A minibinder against an archaeal Activator of Hsp90 ATPase homologue domain

A tyrosine on one of the target's helices was the landmark of this site, with a leucine and an arginine of the starting binder both resting against it. The target was an archaeal Activator of Hsp90 ATPase homologue 1/2-like C-terminal domain-containing protein, and the binder was a helical minibinder of 94 residues. All structures and changes in binding described here were computed, not measured.

Target sequence: MAKTLTVKQRYFIRAPIGKVFASLTQPRMLRRWFIASAQLSPRKGGNYTFTWHGGYHHSGKVLSYARDRTLSLSWPAFWKSKPLGMTRATFRLKTKDDGTILDLTHSGFRNSRPWIETYGGTCSGWAYFLTNLKSVLKQNKDLRSTYDNI

Starting binder: SALRRAIEQAERIADRDPGALLGIALYLLREAARVESMDPFEEALTAAVRRARDPELLRDLLEAVQNVVRSVGDPEIKRRYERVYERLRRRLRQ

Predicted structure:
Amino acid sequence: MAKTLTVKQRYFIRAPIGKVFASLTQPRMLRRWFIASAQLSPRKGGNYTFTWHGGYHHSGKVLSYARDRTLSLSWPAFWKSKPLGMTRATFRLKTKDDGTILDLTHSGFRNSRPWIETYGGTCSGWAYFLTNLKSVLKQNKDLRSTYDNI
Amino acid sequence: SALRRAIEQAERIADRDPGALLGIALYLLREAARVESMDPFEEALTAAVRRARDPELLRDLLEAVQNVVRSVGDPEIKRRYERVYERLRRRLRQ
């Protein structure tokens, strides 16, 4: 069996769990911190498409959907614009104190060099975007705007 | 270059908006797997830490770097992020 790599990250977001979940699922909210536009059918088996500024986009399926608890998406991986295969990104939410714990698991990265590079970029990409989510929800401050998308 | 201009712009407004330098640091964090050197990232981080007036933003950056360090498999890249993490942790203790 091929061994795979997994991204595991955890964030505490001082915001209600419903708002955090809406930020992961609603196109209007996704535009505030993550992408340029989104379509997402909010149910298991639904389709989604994410489009970034500059026109790059990808599509997949909603693999699991439980309001305010879990969202799992199939996630195509690319290396230098070439497709590598499918991965799975899963968000799990729970309340804690005056906020929400967000756990990200992004699994299915294989061990070849293109996969390891994509894994590394995915690790740092999620850290970038999920920290921006915290800034948007707490301070209404989109950190992406300060570097002008160089 | 565009990165140099972005750093200079963020430094000009850092007193009013320390988040500008934090945003550049987070952008460089995202690009770390593709850069040959962490030097521009460390420059942006140093400026943000020096100018930061909001310890919560520093905690958010520490959280982000910690999440990357935990997930990175390549030893050379991991050591670079560990250096950033230790610098941030030391700053927050002061």
């Amino acid at each position: 069996m091929a061994k795979t790599l997994t991204v595991k990250q955890r964030y505490f977001i001082r915001a209600p769990i419903g708002k955090v979940f809406a930020s992961l699922t609603q196109p209007r909210m996704l535009r505030r911190w993550f992408i340029a536009s989104a379509q997402l059918s909010p149910r298991k088996g639904g389709n989604y498409t994410f489009t970034w500024h500059g026109g790059y986009h990808h599509s997949g399926k909603v693999l699991s959907y439980a309001r305010d608890r879990t969202l799992s998406l199939s996630w195509p991986a690319f290396w230098k614009s070439k497709p590598l295969g499918m991965t799975r990104a899963t968000f799990r939410l729970k309340t804690k104190d005056d906020g929400t714990i967000l756990d990200l698991t992004h699994s299915g990265f294989r061990n070849s060099r293109p996969w390891i590079e994509t894994y590394g970029g995915t690790c740092s990409g999620w850290a970038y975007f999920l920290t921006n989510l915290k800034s948007v929800l707490k301070q209404n401050k989109d950190l992406r705007s300060t570097y002008d998308n160089i | 270059s565009a990165l140099r201009r972005a750093i200079e712009q963020a430094e000009r407004i850092a007193d009013r908006d320390p988040g500008a330098l934090l945003g550049i640091a987070l952008y460089l964090l995202r690009e770390a797997a593709r850069v040959e050197s962490m030097d521009p990232f460390e420059e942006a981080l140093t400026a943000a830490v020096r100018r930061a007036r909001d310890p919560e933003l520093l905690r958010d950056l520490l959280e982000a770097v910690q999440n990357v360090v935990r997930s990175v498999g390549d030893p050379e890249i991991k050591r670079r992020y560990e250096r950033v993490y230790e610098r941030l942790r030391r700053r927050l203790r002061q």

That tyrosine was the target's Y128. The binder's second helix lay against it and reached the target's T131 and Y147. The binder's fourth helix ran beside a target strand, hydrogen bonding to the backbone of K8, R10 and F12, while its acidic side chains paired with the target's R14, K134 and K138. Every edit below was made to the binder, and each design was compared with the parent, the best design up to that point.

The first design carried G23->A, in the second helix, where the glycine only grazed the target's L143. Predicted binding was essentially unchanged, and the starting design remained the parent. The new methyl group rested against the target's L143 and T146, so there appeared to be room for it, though filling that room brought no clear benefit here.

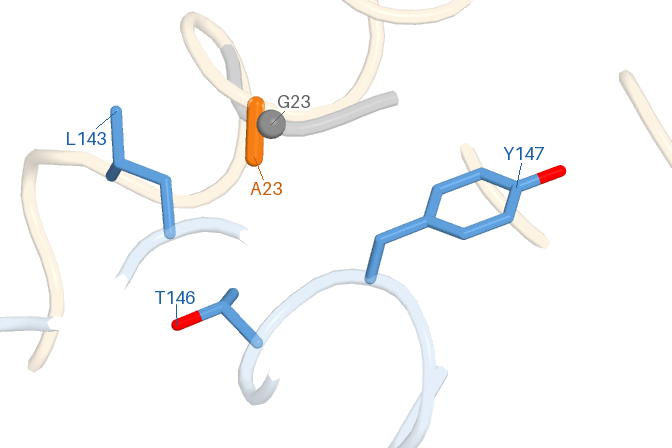
G23->A beside the target's L143, T146 and Y147, with the old side chain in gray, the new one in orange and target residues in blue. Each close-up shows one of several predicted models, with close polar atoms joined by dashes; the description keeps to bonds found in a majority of the models.

The next design combined L26->M in the second helix with A64->L in the fourth. L26 had lain against the target's Y128 and T131, while A64 had brushed Y11, A127 and T131. Together the edits were predicted neither to stabilize nor to destabilize the complex, and neither was kept. M26 held the leucine's contacts and extended to the target's N132 and L143, and L64 sat on A127. The binder's L22 and L29 also gained contacts, but its S71 lost both its packing on the target's V7 and its hydrogen bond to Y119. Gains and losses may have cancelled.

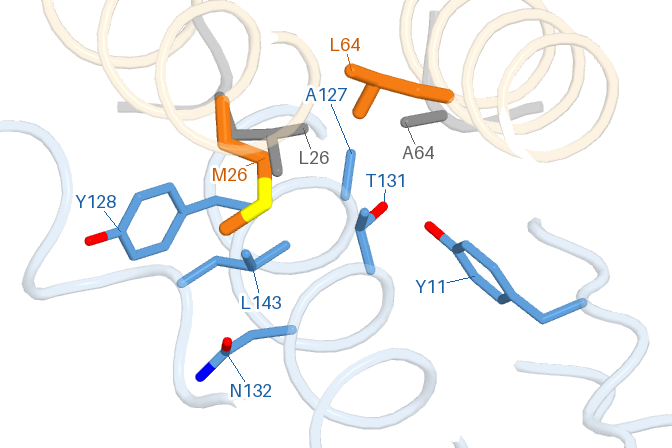
L26->M and A64->L among the target's Y11, A127, Y128, T131, N132 and L143.

V72->M changed the loop after the fourth helix, where the valine had made only glancing contact with the target's Y119. The edit was predicted to boost binding, and this design became the parent. The methionine had no persistent contact with the target in this model, so the contacts did not explain the gain.

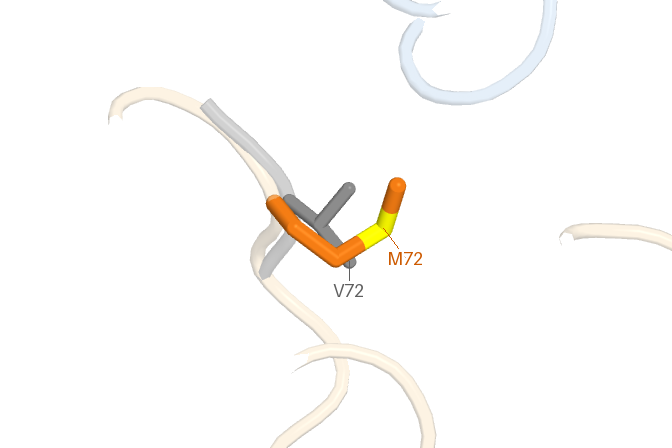
V72->M, with no target residue near enough to be drawn.

In the second helix, R30->K replaced an arginine that leaned on the target's G125 and Y128. Predicted binding hardly moved, and the arginine stayed. The lysine covered the same residues and showed a backbone hydrogen bond to the target's S124, as the arginine had in the starting design. Both side chains have a long nonpolar stem, which probably mattered more than the type of charged tip.

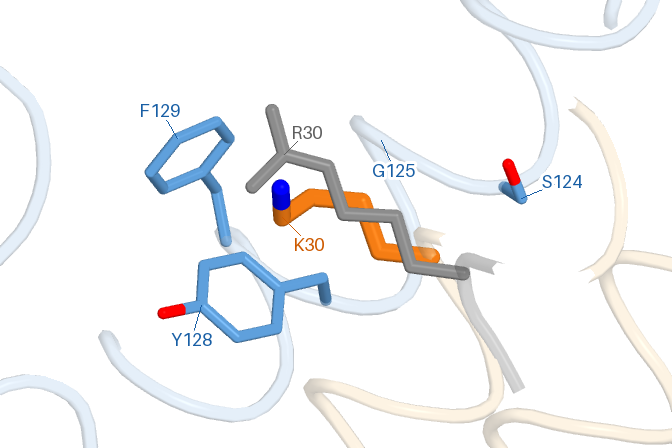
R30->K near the target's S124, G125, Y128 and F129.

A64->R put a long, charged side chain in the fourth helix, where alanine had lightly touched the target's A127 and T131. This was predicted to destabilize the complex severely, and it was discarded. The binder could no longer be placed reliably on the target, leaving no contacts to interpret. Since leucine had been tolerated here alongside L26->M, the likely trouble was arginine's charge or extra reach in a confined, largely nonpolar spot.

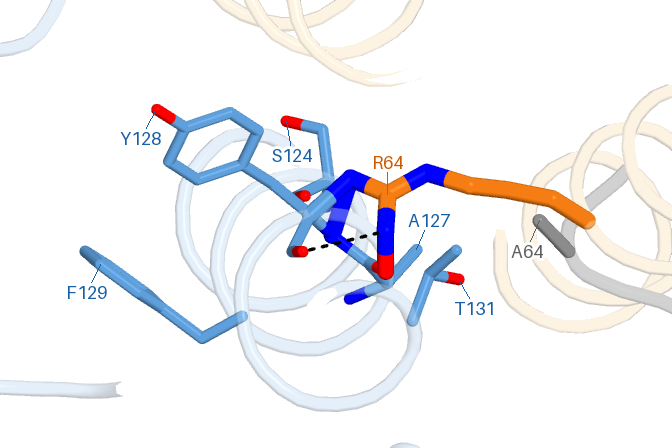
A64->R with the target's S124, A127, Y128, F129 and T131.

E63->I exchanged a well-connected glutamate in the fourth helix for a branched hydrophobic residue. E63 had packed against the target's Y11 and K134, formed a salt bridge with that lysine and accepted a hydrogen bond from the backbone of F12. The design was predicted to bind about as well as the parent and was set aside. Isoleucine retained only the contact with Y11, which suggested that nonpolar packing on the ring could make up for the lost polar bonds.

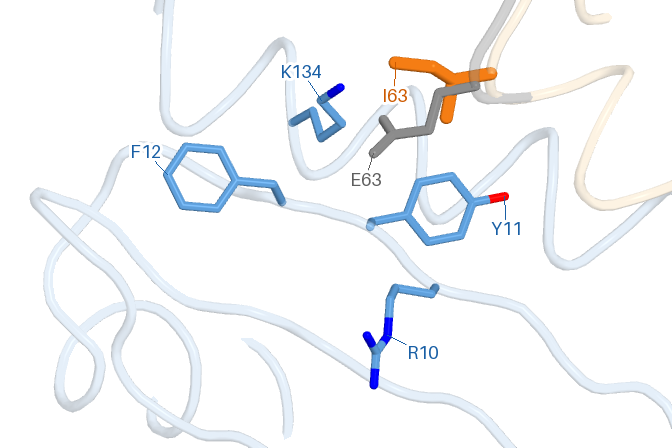
E63->I beside the target's R10, Y11, F12 and K134.

R79->A shortened a side chain in the fifth helix that had no lasting contact with the target. The prediction showed no appreciable change in binding, and the parent was retained. Alanine made no lasting contact either, as expected of a position away from the interface.

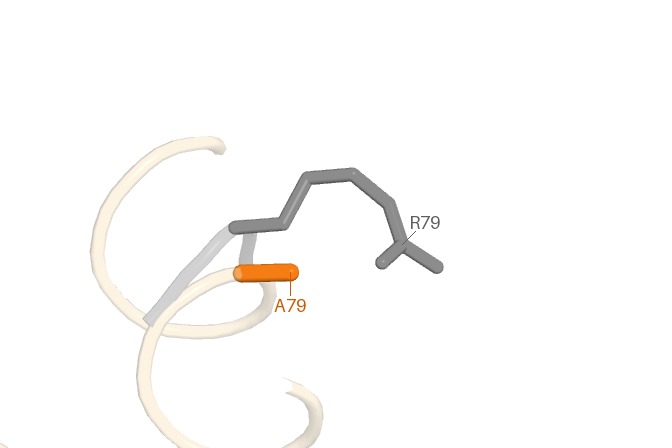
R79->A, with no target residue within drawing distance.

E63->M returned to the glutamate that engaged the target's Y11, F12 and K134. Methionine was predicted to diminish binding and was not carried forward. It merely skimmed the target's R10, and a new contact between the binder's S71 and the target's C123 did not make up the difference. Isoleucine and methionine both gave up the polar bonds, but only isoleucine stayed on Y11, which plausibly accounted for their different outcomes.

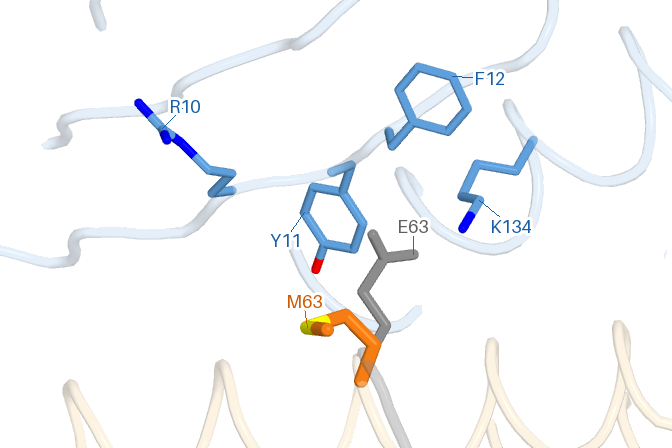
E63->M near the target's R10, Y11, F12 and K134.

One turn earlier in that helix, D60->L removed an aspartate that formed salt bridges with the target's K134 and K138. The change was predicted to destabilize the complex, so the aspartate stayed. Leucine lay against K134, and the binder's Y27 picked up the target's I150, but both salt bridges were gone. Nonpolar contact was apparently a poor substitute for a negative charge between these lysines.

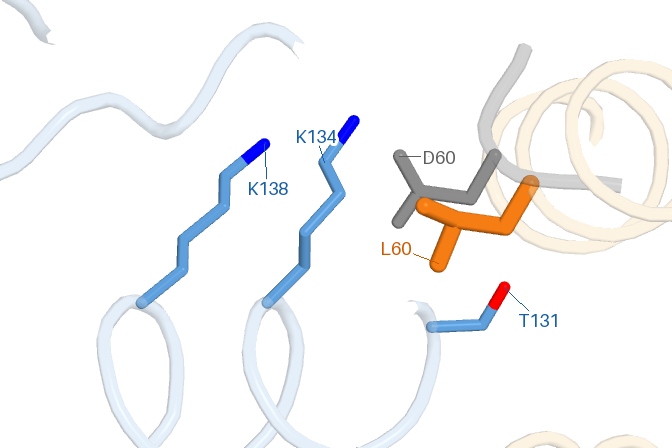
D60->L with the target's T131, K134 and K138.

L45->V trimmed a residue in the third helix that made no regular contact with the target. Valine was predicted to stabilize the complex, and the design became the new parent. It too stayed clear of the target, and the only contact gained was between the binder's S71 and the target's C123. A shift in the binder's own packing was possible, but that same contact had appeared with E63->M, so it was not a sufficient explanation.

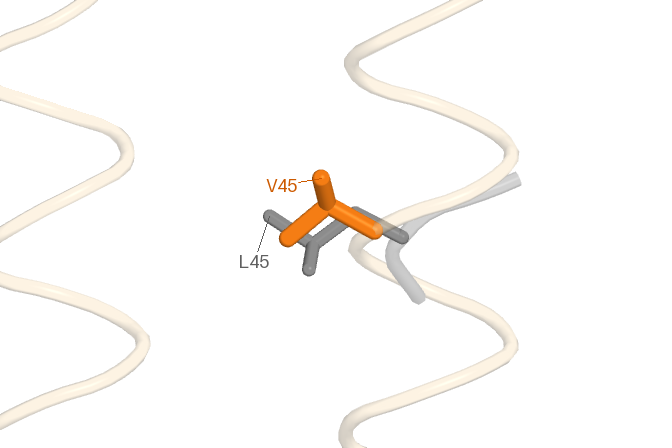
L45->V, with no target residue close enough to show.

Another design paired L3->V in the first helix with L26->D in the second. L3 had stood apart from the target, whereas L26 lay on Y128 and T131. The pair was predicted to diminish binding sharply and was dropped. No dependable arrangement of the complex emerged. Aspartate was the likelier cause, because it put a charge against an aromatic ring where leucine and methionine had both fitted, but neither edit was tested alone.

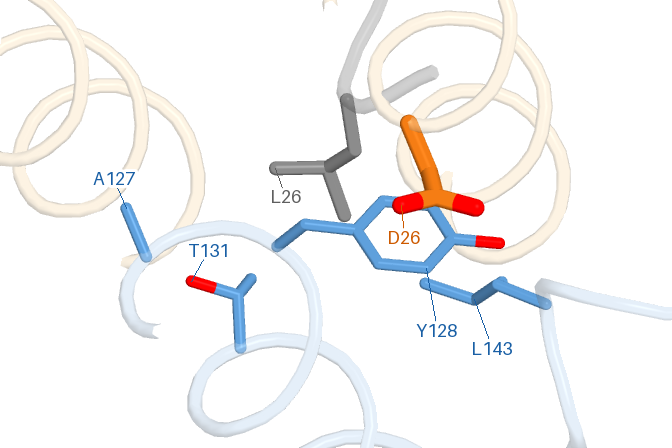
L26->D, laid onto the parent's pose, with the target's A127, Y128, T131 and L143.

L21->K in the second helix came together with D60->R in the fourth. L21 had no stable contact with the target, and D60 bridged its K134 and K138. These edits were predicted to destabilize the complex greatly, and the parent stood. The model could not settle on a bound position. Arginine facing the lysines would be expected to repel them, in keeping with the earlier cost of removing the aspartate, although lysine in place of L21 could also have disturbed the binder's fold.

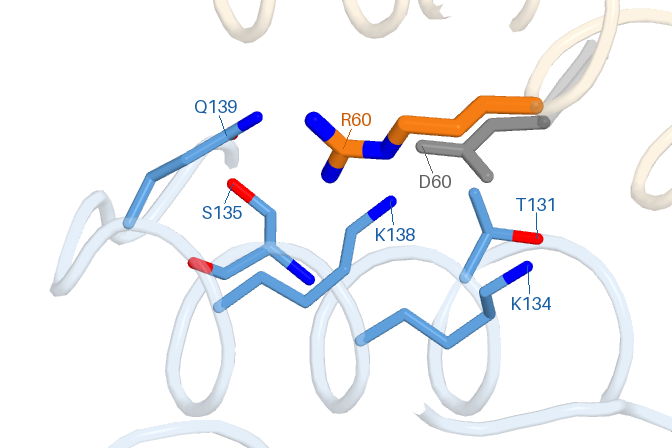
D60->R, laid onto the parent's pose, with the target's T131, K134, S135, K138 and Q139.

A33->N altered the loop after the second helix, where the alanine had not held any contact with the target. This was predicted to boost binding, and the design took over as parent. Asparagine just reached the target's G121 and S124, while the binder's R30 regained its backbone hydrogen bond to S124 and let go of G125. A small polar amide may have suited this patch, where glycine leaves the backbone exposed beside a serine hydroxyl.

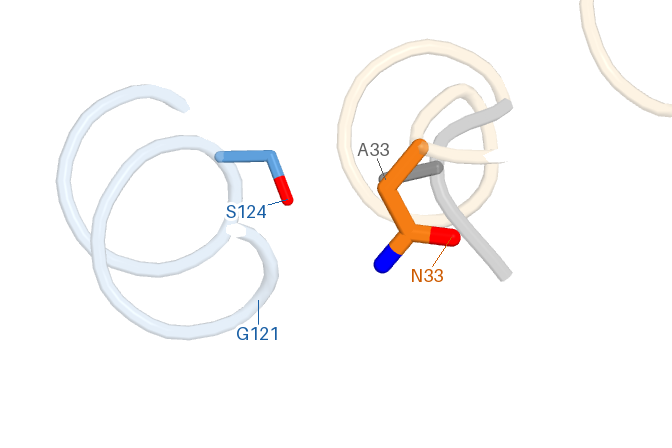
A33->N next to the target's G121 and S124.

P18->S, in the loop before the second helix, was tried together with G23->A. The proline had not engaged the target, and the glycine only grazed L143. The combination was predicted to stabilize the complex, and both edits were carried forward. S18 stayed off the target, while A23 nestled against L143, T146 and Y147. The binder's Q9 replaced its A6 on the target's I150, and its R70 reached the target's K8. Serine may have relaxed the loop and let the helix settle, but G23->A had been neutral in an earlier parent and P18->S was never tried alone, so neither could be given the credit.

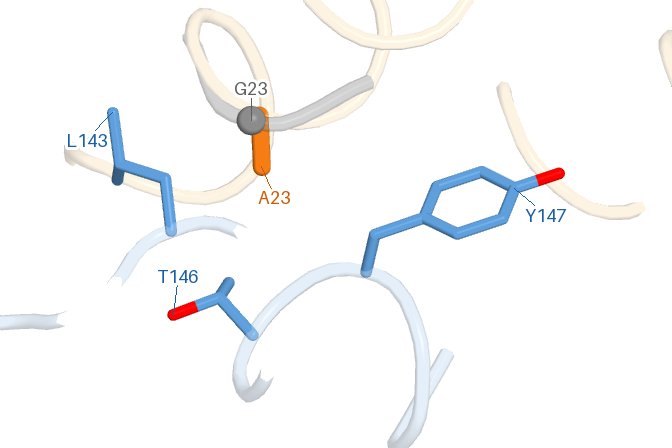
G23->A against the target's L143, T146 and Y147.

I24->V shortened a side chain in the second helix that had rested on the target's Y147 and I150. A boost in binding was predicted, and this design became the parent. Valine kept Y147 and gave up I150. The smaller residue may have eased crowding, though the contacts alone did not account for the improvement.

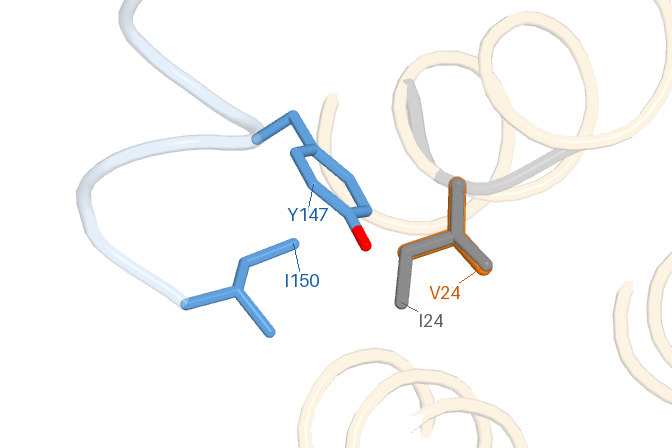
I24->V beside the target's Y147 and I150.

That design was the best overall, carrying P18->S, G23->A, I24->V, A33->N, L45->V and V72->M. It was predicted to bind far better than the starting design, with a confidently modelled interface. In this model the binder's N33 hydrogen bonded to the target's S124 and lay over G120 and G121, and its M72 had come to rest on the target's C123.

Final binder: SALRRAIEQAERIADRDSGALLAVALYLLREANRVESMDPFEEAVTAAVRRARDPELLRDLLEAVQNVVRSMGDPEIKRRYERVYERLRRRLRQ

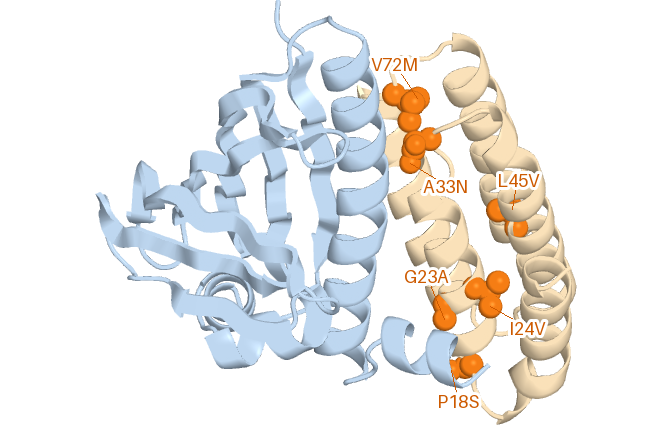
The whole final complex, with the target in pale blue, the binder in pale orange and the side chains that differ from the start as orange spheres.

For this target, the predictions favored a binder with a nonpolar second helix and an acidic stretch on the fourth. On the second helix, that meant leucine or methionine at 26 against the target's Y128 and T131, a long-stemmed arginine or lysine at 30, and compact alanine and valine at 23 and 24 toward the target's L143, T146 and Y147. Asparagine at 33 suited the target's glycine and serine patch. On the fourth helix, the predictions favored aspartate at 60 facing the target's K134 and K138, and a residue at 63 that stayed on Y11, whether glutamate or isoleucine. The binder's N67 and S71 hydrogen bonded to the target's strand backbone in both the starting and final designs, though neither was varied. Serine at 18, valine at 45 and methionine at 72 belonged to the favored design for less certain reasons. The choices to avoid were arginine at 64, methionine at 63 and loss of the negative charge at 60, and probably also a charge at 26 or 21, each seen only alongside another edit.